Replacing interface residues in a nanobody against a Rap1a domain protein

The target was a Rap1a immunity protein domain-containing protein from Alphaproteobacteria.

Target sequence: MRSVLIAAIATAGITGAAQADNYKAMDLMSPCQEADNSARWGEAAETECEQYINGFVAALKATGNAGAGSMICPPEQNTPDEVRWAFMRWVHQDFSPRREMHASEALMETMKEAFPCN

Starting nanobody, numbered sequentially along the chain: DVQLVESGGGLVQPGGSLRLSCAASGDISSFLRMGWYRQAPGKQRELVATISKGGKTKYADSVKGRFTISRDNAKNTVYLQMNSLRPEDTAVYYCNAIQEPSSYGFGEYWGQGTLVTVSS

Predicted complex (target, then binder):
């Protein structure tokens, strides 16, 4: 059981659970690639990307699963941007199966690879 | 296939200024994000500043108000204007770029770095 992910999804999904159930890595990639776009709909995409990532990271911290003494030490500066590009990089390393993972699972693997604690 | 070449590093007095340049071998207007990181001896590489394709800038707290990132698409170059330099800004500065994903995968590139020394 992915105990860390359950807490993260609960933070993001208590008020929006249906989206979290079927929200795949490919569904998160789209707004995260578009988040800095100056087009009118880019603000909505930026909000979707940043809120998902910030909620995920906040849940890891709140459950004691991120920070010193855990497996994951999230970046302290520019958090959603640094996590976004690490996520995009991670999915593209094995694109076909990874884009079909649940977004929260892909983010968990991203965080373990990109932001391990020493 | 994309190469990033930093220049403009050197020795400068505290309170002085330097302008770093990062020239890209390809058209930077399609890059989703470019930025500057730095690494001081014995420390981990840290974010300094980023600029997105849409022109949105972000800065590390330690450099806000002193450093400005900008880009010139016609010259395929990203700049870091560093003002009010302090000894703690001494580091090797690296340019980073993220290209739009393609059929060949995710394109991320790093320069070789340029040394900035702020003398005490």
């Amino acid at each position: 059981m992915r105990s860390v992910l359950i807490a993260a999804i609960a933070t993001a999904g208590i008020t929006g659970a249906a989206q979290a159930d079927n929200y795949k890595a490919m569904d998160l990639m789209s707004p995260c690639q578009e988040a800095d776009n100056s087009a009118r709909w880019g603000e909505a995409a930026e909000t979707e990307c940043e809120q998902y990532i910030n909620g995920f990271v906040a849940a890891l911290k709140a459950t004691g699963n991120a920070g010193a003494g855990s497996m994951i030490c999230p970046p302290e500066q520019n958090t959603p941007d640094e996590v976004r590009w690490a996520f995009m990089r991670w999915v593209h390393q094995d694109f076909s199966p990874r884009r079909e993972m649940h977004a929260s699972e892909a983010l968990m693997e991203t965080m373990k690879e990109a932001f391990p604690c020493n | 296939d994309v190469q990033l070449v930093e220049s403009g590093g050197g020795l400068v007095q505290p309170g002085g200024s330097l302008r770093l340049s990062c020239a890209a071998s390809g058209d930077i207007s399609s890059f989703l994000r470019m930025g500057w990181y730095r690494q001081a001896p014995g420390k981990q590489r840290e974010l300094v500043a980023t600029i997105s394709k849409g022109g949105k800038t972000k800065y590390a707290d330690s450099v806000k108000g002193r450093f400005t990132i900008s880009r010139d698409n016609a010259k395929n170059t990203v700049y870091l204007q560093m003002n009010s330099l302090r000894p703690e800004d001494t580091a090797v500065y690296y340019c980073n770029a993220i290209q739009e994903p393609s059929s060949y995968g995710f394109g991320e590139y790093w320069g070789q770095g340029t040394l900035v020394t702020v003398s005490s």

Nothing was tested at the bench, so all structures and effects on binding are computed predictions.

Trial 1 made the CDR3 replacements G105A/F106Y/E108D and scored far below the starting design. The binder's F106 had rested against target W85, M88, R89 and H92, its E108 had formed a salt bridge with R89, and its G105 had grazed H92. Tyrosine adds a polar hydroxyl and aspartate shortens the acid's reach, either of which might have disturbed this patch. The variant could not be placed confidently on the target, so the starting design remained the current lead.

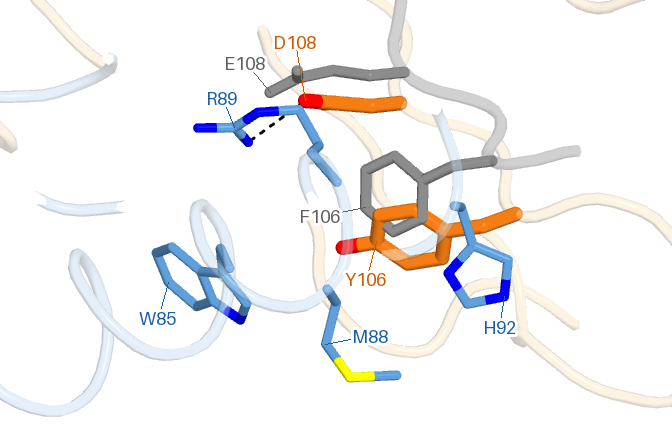
F106Y and E108D beside target W85, M88, R89 and H92, with old side chains in gray, new ones in orange and target residues in blue. Here and below, any dashes link polar atoms that lie close in one sampled model; some don't hold up in repeat predictions, and the text doesn't count them.

In trial 2, S52I/F106L was predicted to bind far worse than the current lead. Isoleucine put a branched hydrocarbon where the small CDR2 serine had touched target D36, and leucine removed the ring at binder position 106. With no reliable model of the complex, their effects could not be separated.

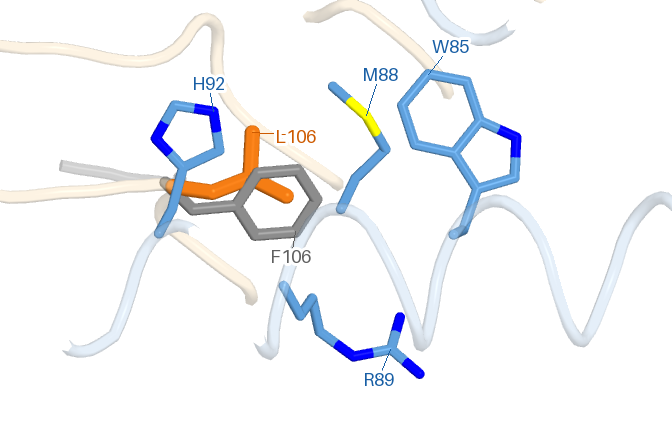
F106L with target W85, M88, R89 and H92.

Trial 3, S52E/G54H/K56Y in CDR2, ranked far worse than the current lead. The binder's K56 had paired with target E46, while its S52 and G54 lay by target D36. Removing a positive charge and adding a negative one plausibly suited this acidic surface poorly, though the variant's position on the target was uncertain.

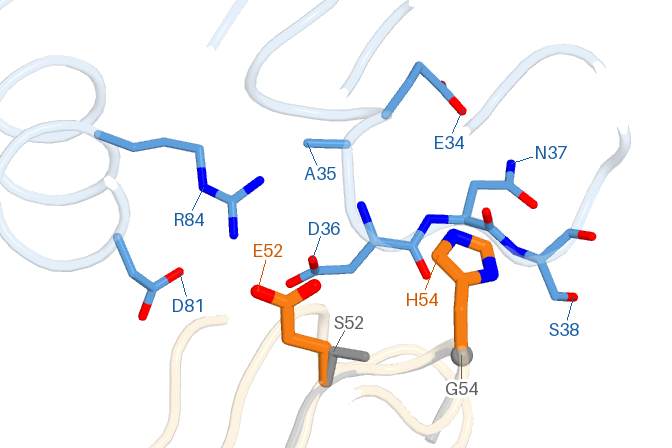
S52E and G54H laid onto the earlier design's pose, near target D36, N37, S38 and D81.

R33Y/K58R, in trial 4, was a far poorer predicted binder than the current lead. The binder's R33, in CDR1, had bridged to target D81 and E82 and leaned on W85, and tyrosine could not supply its charge. Binder K58, in CDR2, had paired with target E50 close to the positive target R84, where a bulkier arginine may have been awkward. No dependable pose emerged to test either idea.

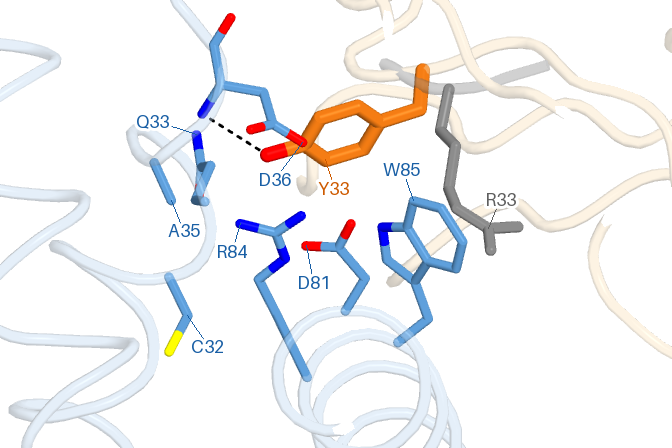
R33Y among target D36, D81, R84 and W85.

Trial 5 introduced K58P/I98L/P101A, which scored far below the current lead. Proline removed the charge that had met target E50 and could have strained the binder's backbone. In CDR3, I98 had lain against target W85 and P101 against target H92, so three contact points changed together, and the binding mode became uncertain.

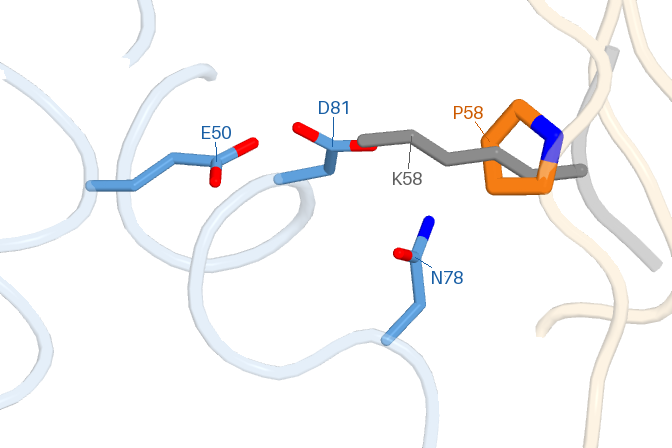
K58P near target E50, N78 and D81.

Trial 6 combined L32R/G54N/K58D and ranked far worse than the current lead, without a trustworthy pose. The binder's L32, in CDR1, had covered target Q33 and W85, and its G54 had only brushed D36. Putting a charge on that nonpolar contact and an acid opposite target E50 were both plausible liabilities, which left the asparagine's own effect unknown.

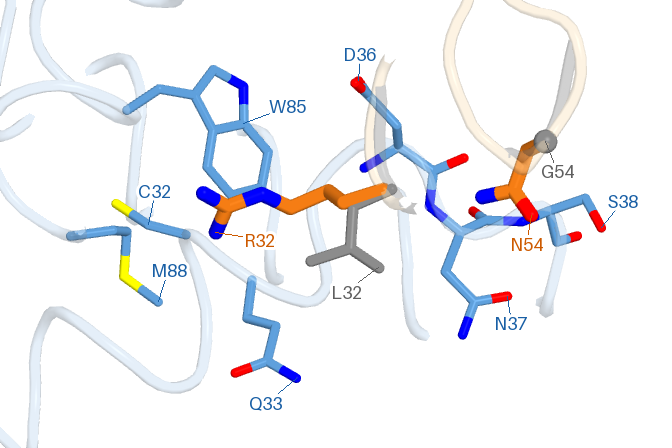
L32R and G54N laid onto the earlier design's pose, with target Q33, D36, N37, S38, W85 and M88.

For trial 7 the replacements were R33K/S52L/I98V, and the variant was predicted to bind far worse than the current lead. Lysine kept the charge facing target D81 and E82, but leucine added bulk beside target D36, and valine shortened a side chain resting on target W85. No convincing complex was found to show which mattered.

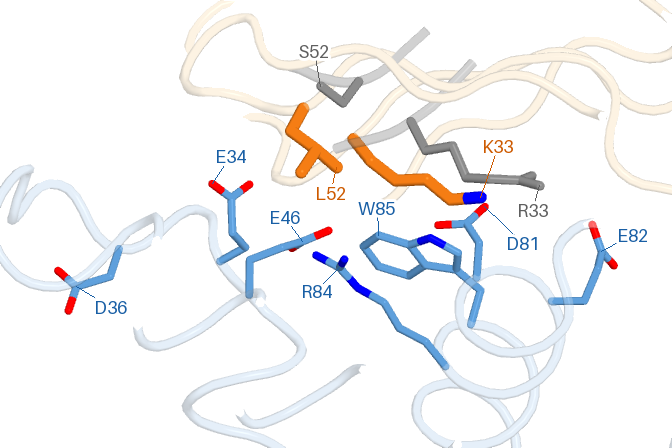
R33K and S52L with target D36, D81, E82 and W85.

G54Y/F106S scored far below the current lead in trial 8, again with no settled pose. Serine could hardly cover the patch from target W85 to H92 that the binder's phenylalanine had occupied. Tyrosine in place of glycine may also have restricted the CDR2 backbone near target D36.

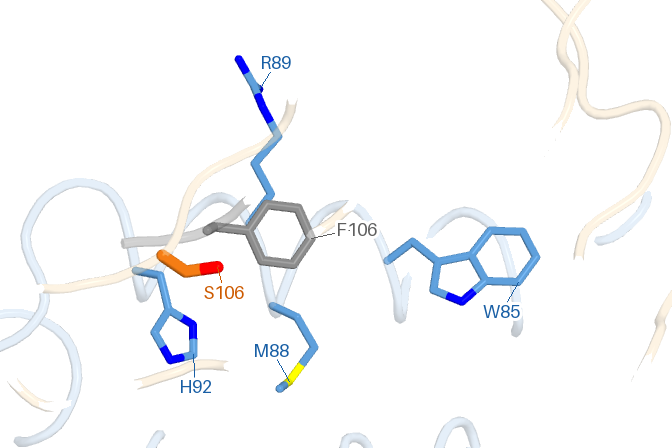
F106S facing target W85, M88, R89 and H92.

Trial 9, I98F/F106H, ranked worse than the current lead. Both original side chains had touched target W85; one replacement was larger and the other more polar. The pair may have fitted the tryptophan less well, but the modelled complex was too uncertain to tell.

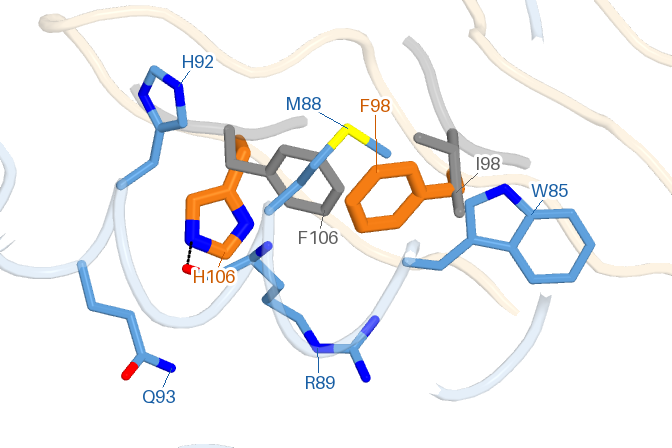
I98F and F106H around target W85, M88, R89 and H92.

Trial 10 made E100Q/F106M in CDR3 and was predicted to bind better than the current lead. The binder's E100 had lacked a steady partner, whereas Q100 hydrogen-bonded to target Q33 and N37. A neutral amide can donate hydrogen bonds as well as accept them, and probably sat more easily near the target's acids. Binder M106 touched only target M88 and R89, a smaller footprint than the phenylalanine's.

Elsewhere, binder L32 left target W85 and picked up D36 and M88, binder K53 gained a backbone hydrogen bond with target D36, and binder R33 lost its salt bridge to target D81. The interface had shifted, and neither replacement could be credited alone. Both were carried forward in the current lead.

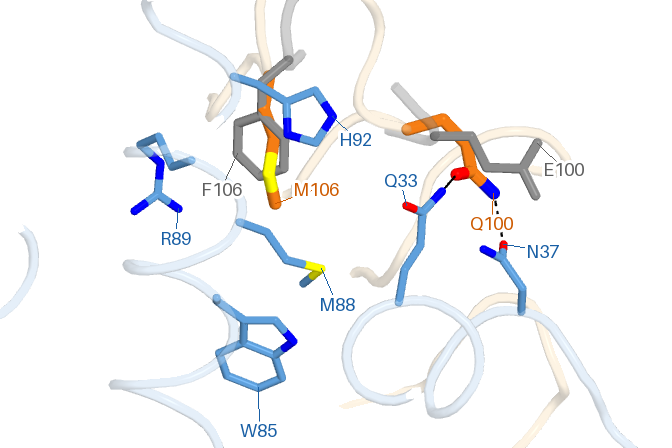
E100Q and F106M with target Q33, N37, W85, M88, R89 and H92.

In trial 11, S52K/S103P was a poorer predicted binder than the current lead. The binder's K52 formed salt bridges with target E46 and D81, but also approached the like charge of target R84. Binder K53 lost its backbone bond to target D36, and binder L32 and K58 lost their packing on target M88 and D81, respectively. Position 103 in CDR3 only skimmed target F95 before and after. The new ion pairs apparently did not make up for the disturbed fit.

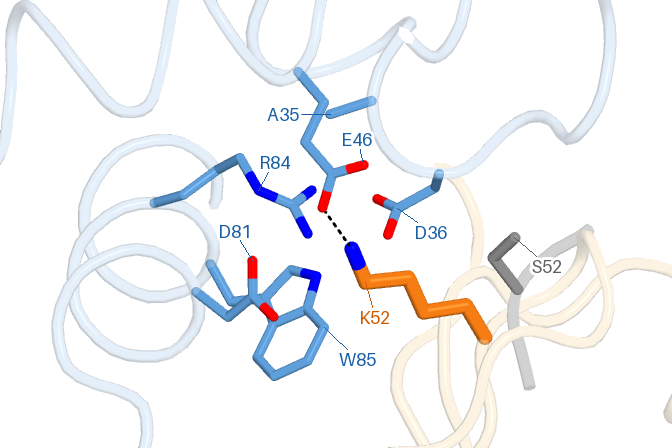
S52K among target D36, E46, D81 and R84.

Trial 12 tried Q100E/G105K, which ranked far worse than the current lead and gave no credible pose. It exchanged the amide that had bonded to target Q33 and N37 for the original acid, and put a long, charged side chain beside target H92. The result was consistent with a useful role for binder Q100, although the lysine could also have been responsible.

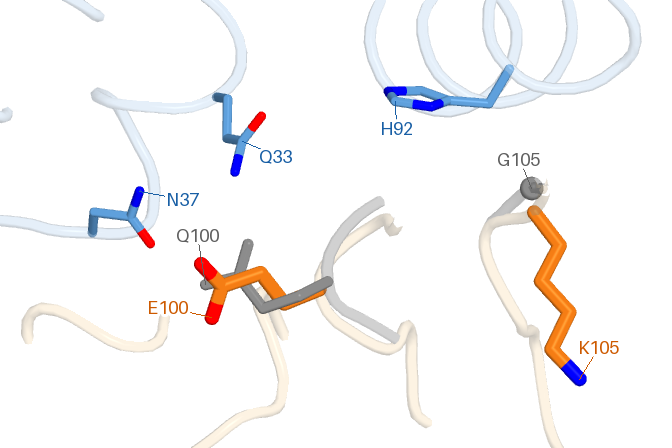
Q100E and G105K with target Q33, N37 and H92.

Trial 13 made the single replacement G54N and scored above the current lead. The binder's glycine had by then offered one backbone hydrogen bond to target D36. Asparagine kept it, added hydrogen bonds to the backbone of target A35 and S38, and nestled against D36, N37 and S38. Binder S52 also gained a hydrogen bond to target D36. The short amide seemed well matched to the exposed backbone where this target helix gives way to a loop. G54N joined the current lead, showing that its presence in trial 6 had said little about its own worth.

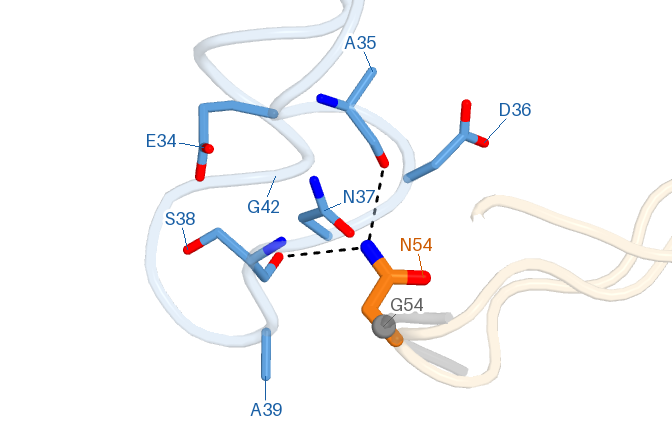
G54N beside target A35, D36, N37 and S38.

With R33S/S52T/S102T, trial 14 was predicted to bind far worse than the current lead. Serine at binder position 33 removed most of a side chain lying on target W85, and threonine added a methyl group to the residue bonded to target D36. CDR3 position 102 had made only glancing contact with target H92. The first two replacements were thus the likelier causes, but the variant had no reliable placement.

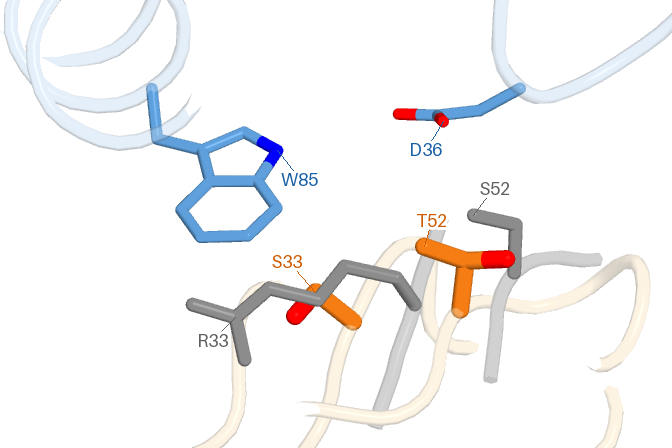
R33S and S52T with target D36 and W85.

N54F/Y104L ranked worse than the current lead in trial 15. The binder's F54 still lay against target D36, N37 and S38, but had just one backbone hydrogen bond, to S38, in place of the asparagine's network. Binder S52 lost its bond to target D36, and binder L32 and T50 lost contact with target M88 and W85, respectively. Neither residue at CDR3 position 104 engaged the target steadily, so the lost polar bonds were the more evident explanation.

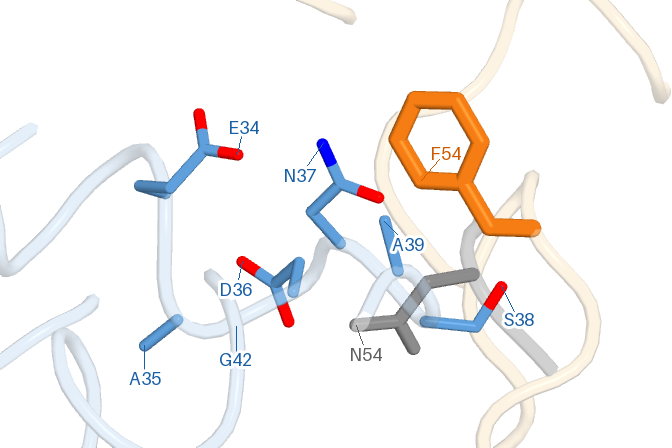
N54F next to target A35, D36, N37 and S38.

Trial 16, N54R/Y104G, scored below the current lead. The binder's R54 kept the bonds to target A35 and D36 and reached a salt bridge with E46, but gave up the bond to S38. Binder L32 traded target M88 for N37 and W85, binder R33 came close to the like-charged target R84, and the framework residue Y37 lost its hydrogen bond and packing with target E82. The long arginine may have displaced the binder, or G104, though it had no steady contact, may have loosened CDR3.

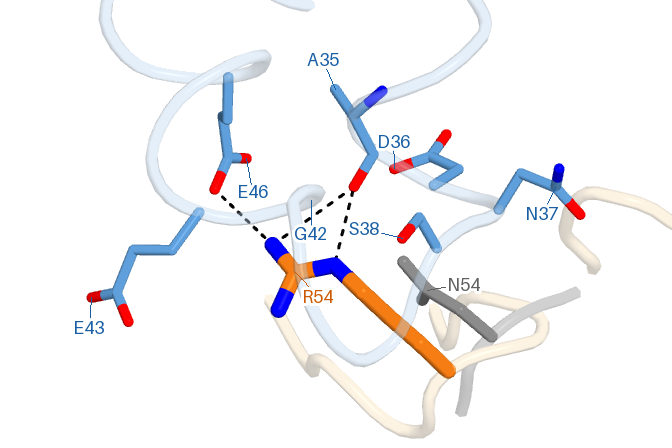
R54, from N54R, with target A35, D36, S38, G42 and E46.

Trial 17 brought together R33K/S102T/S103P and yielded a better predicted binder than the current lead. Binder K33 lay on target W85 as the arginine had, and T102 still only brushed target H92. Binder P103 now packed against target F95, a favorable kind of contact between a proline ring and an aromatic one, though the gain could not be assigned to it alone. All three were kept in the current lead. Each had appeared earlier in a lower-ranked variant, always alongside a replacement of binder S52.

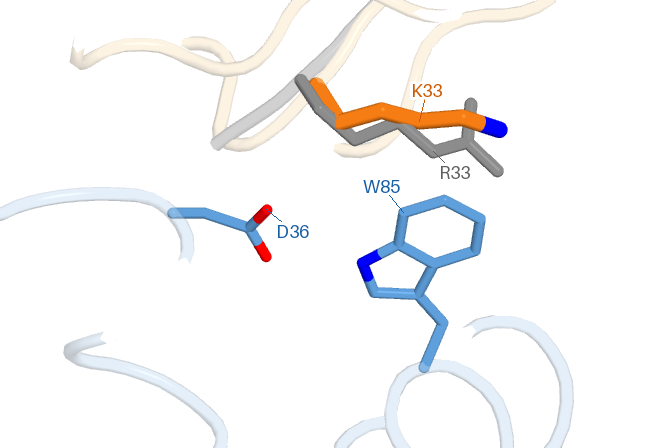
R33K near target D36 and W85.

In trial 18, T50S/G107P ranked better than the current lead, and both replacements were adopted. The smaller serine in CDR2 largely withdrew from target W85, and CDR3 position 107 had no steady contact before or after. However, binder M106 now reached target W85, and binder G105 formed a backbone hydrogen bond with target H92. Proline may have held the loop in a helpful shape, or serine may have given the tryptophan room.

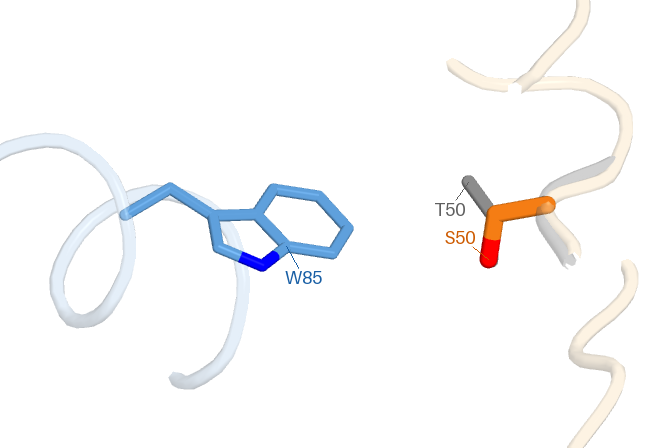
T50S beside target W85.

The best design overall carried R33K/T50S/G54N/E100Q/S102T/S103P/F106M/G107P. It was predicted to bind far better than the starting nanobody, with a confidently modelled interface.

Final sequence: DVQLVESGGGLVQPGGSLRLSCAASGDISSFLKMGWYRQAPGKQRELVASISKNGKTKYADSVKGRFTISRDNAKNTVYLQMNSLRPEDTAVYYCNAIQQPTPYGMPEYWGQGTLVTVSS

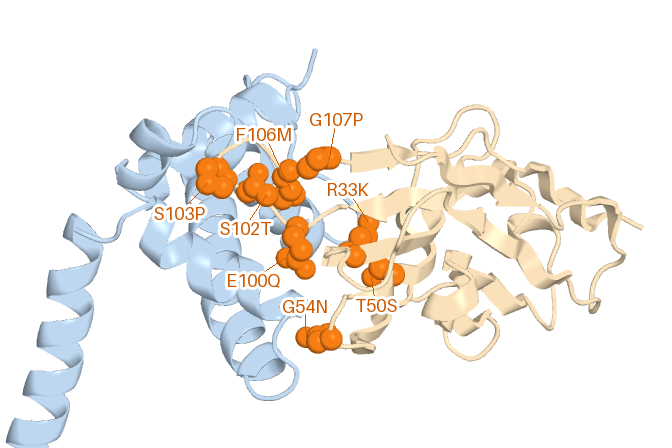
The whole final complex, with the target in pale blue, the binder in pale orange and side chains that differ from the start as orange spheres.

Against this target, the predictions favored nonpolar contact along the helix bearing W85, M88, R89, H92 and F95. The binder supplied it through L32, I98, P101, P103, M106 and the stalk of K33, with E108 pairing with target R89. Around target Q33 to S38, they favored compact, neutral hydrogen-bonding residues: binder S52, Q100 and especially N54, the only replacement tested alone. Binder lysines 56 and 58 met the acidic patch of target E46, E50 and D81, while framework Y37 and L47 held target E82 and N78.

The predictions disfavored variants that enlarged binder S52, replaced K56 or K58, put an aromatic residue or arginine at 54, or made position 106 polar, although each of these came with other replacements. They also gave no reason to pursue extra salt bridges at the expense of existing hydrogen bonds and packing, or to bring more positive charge near target R84.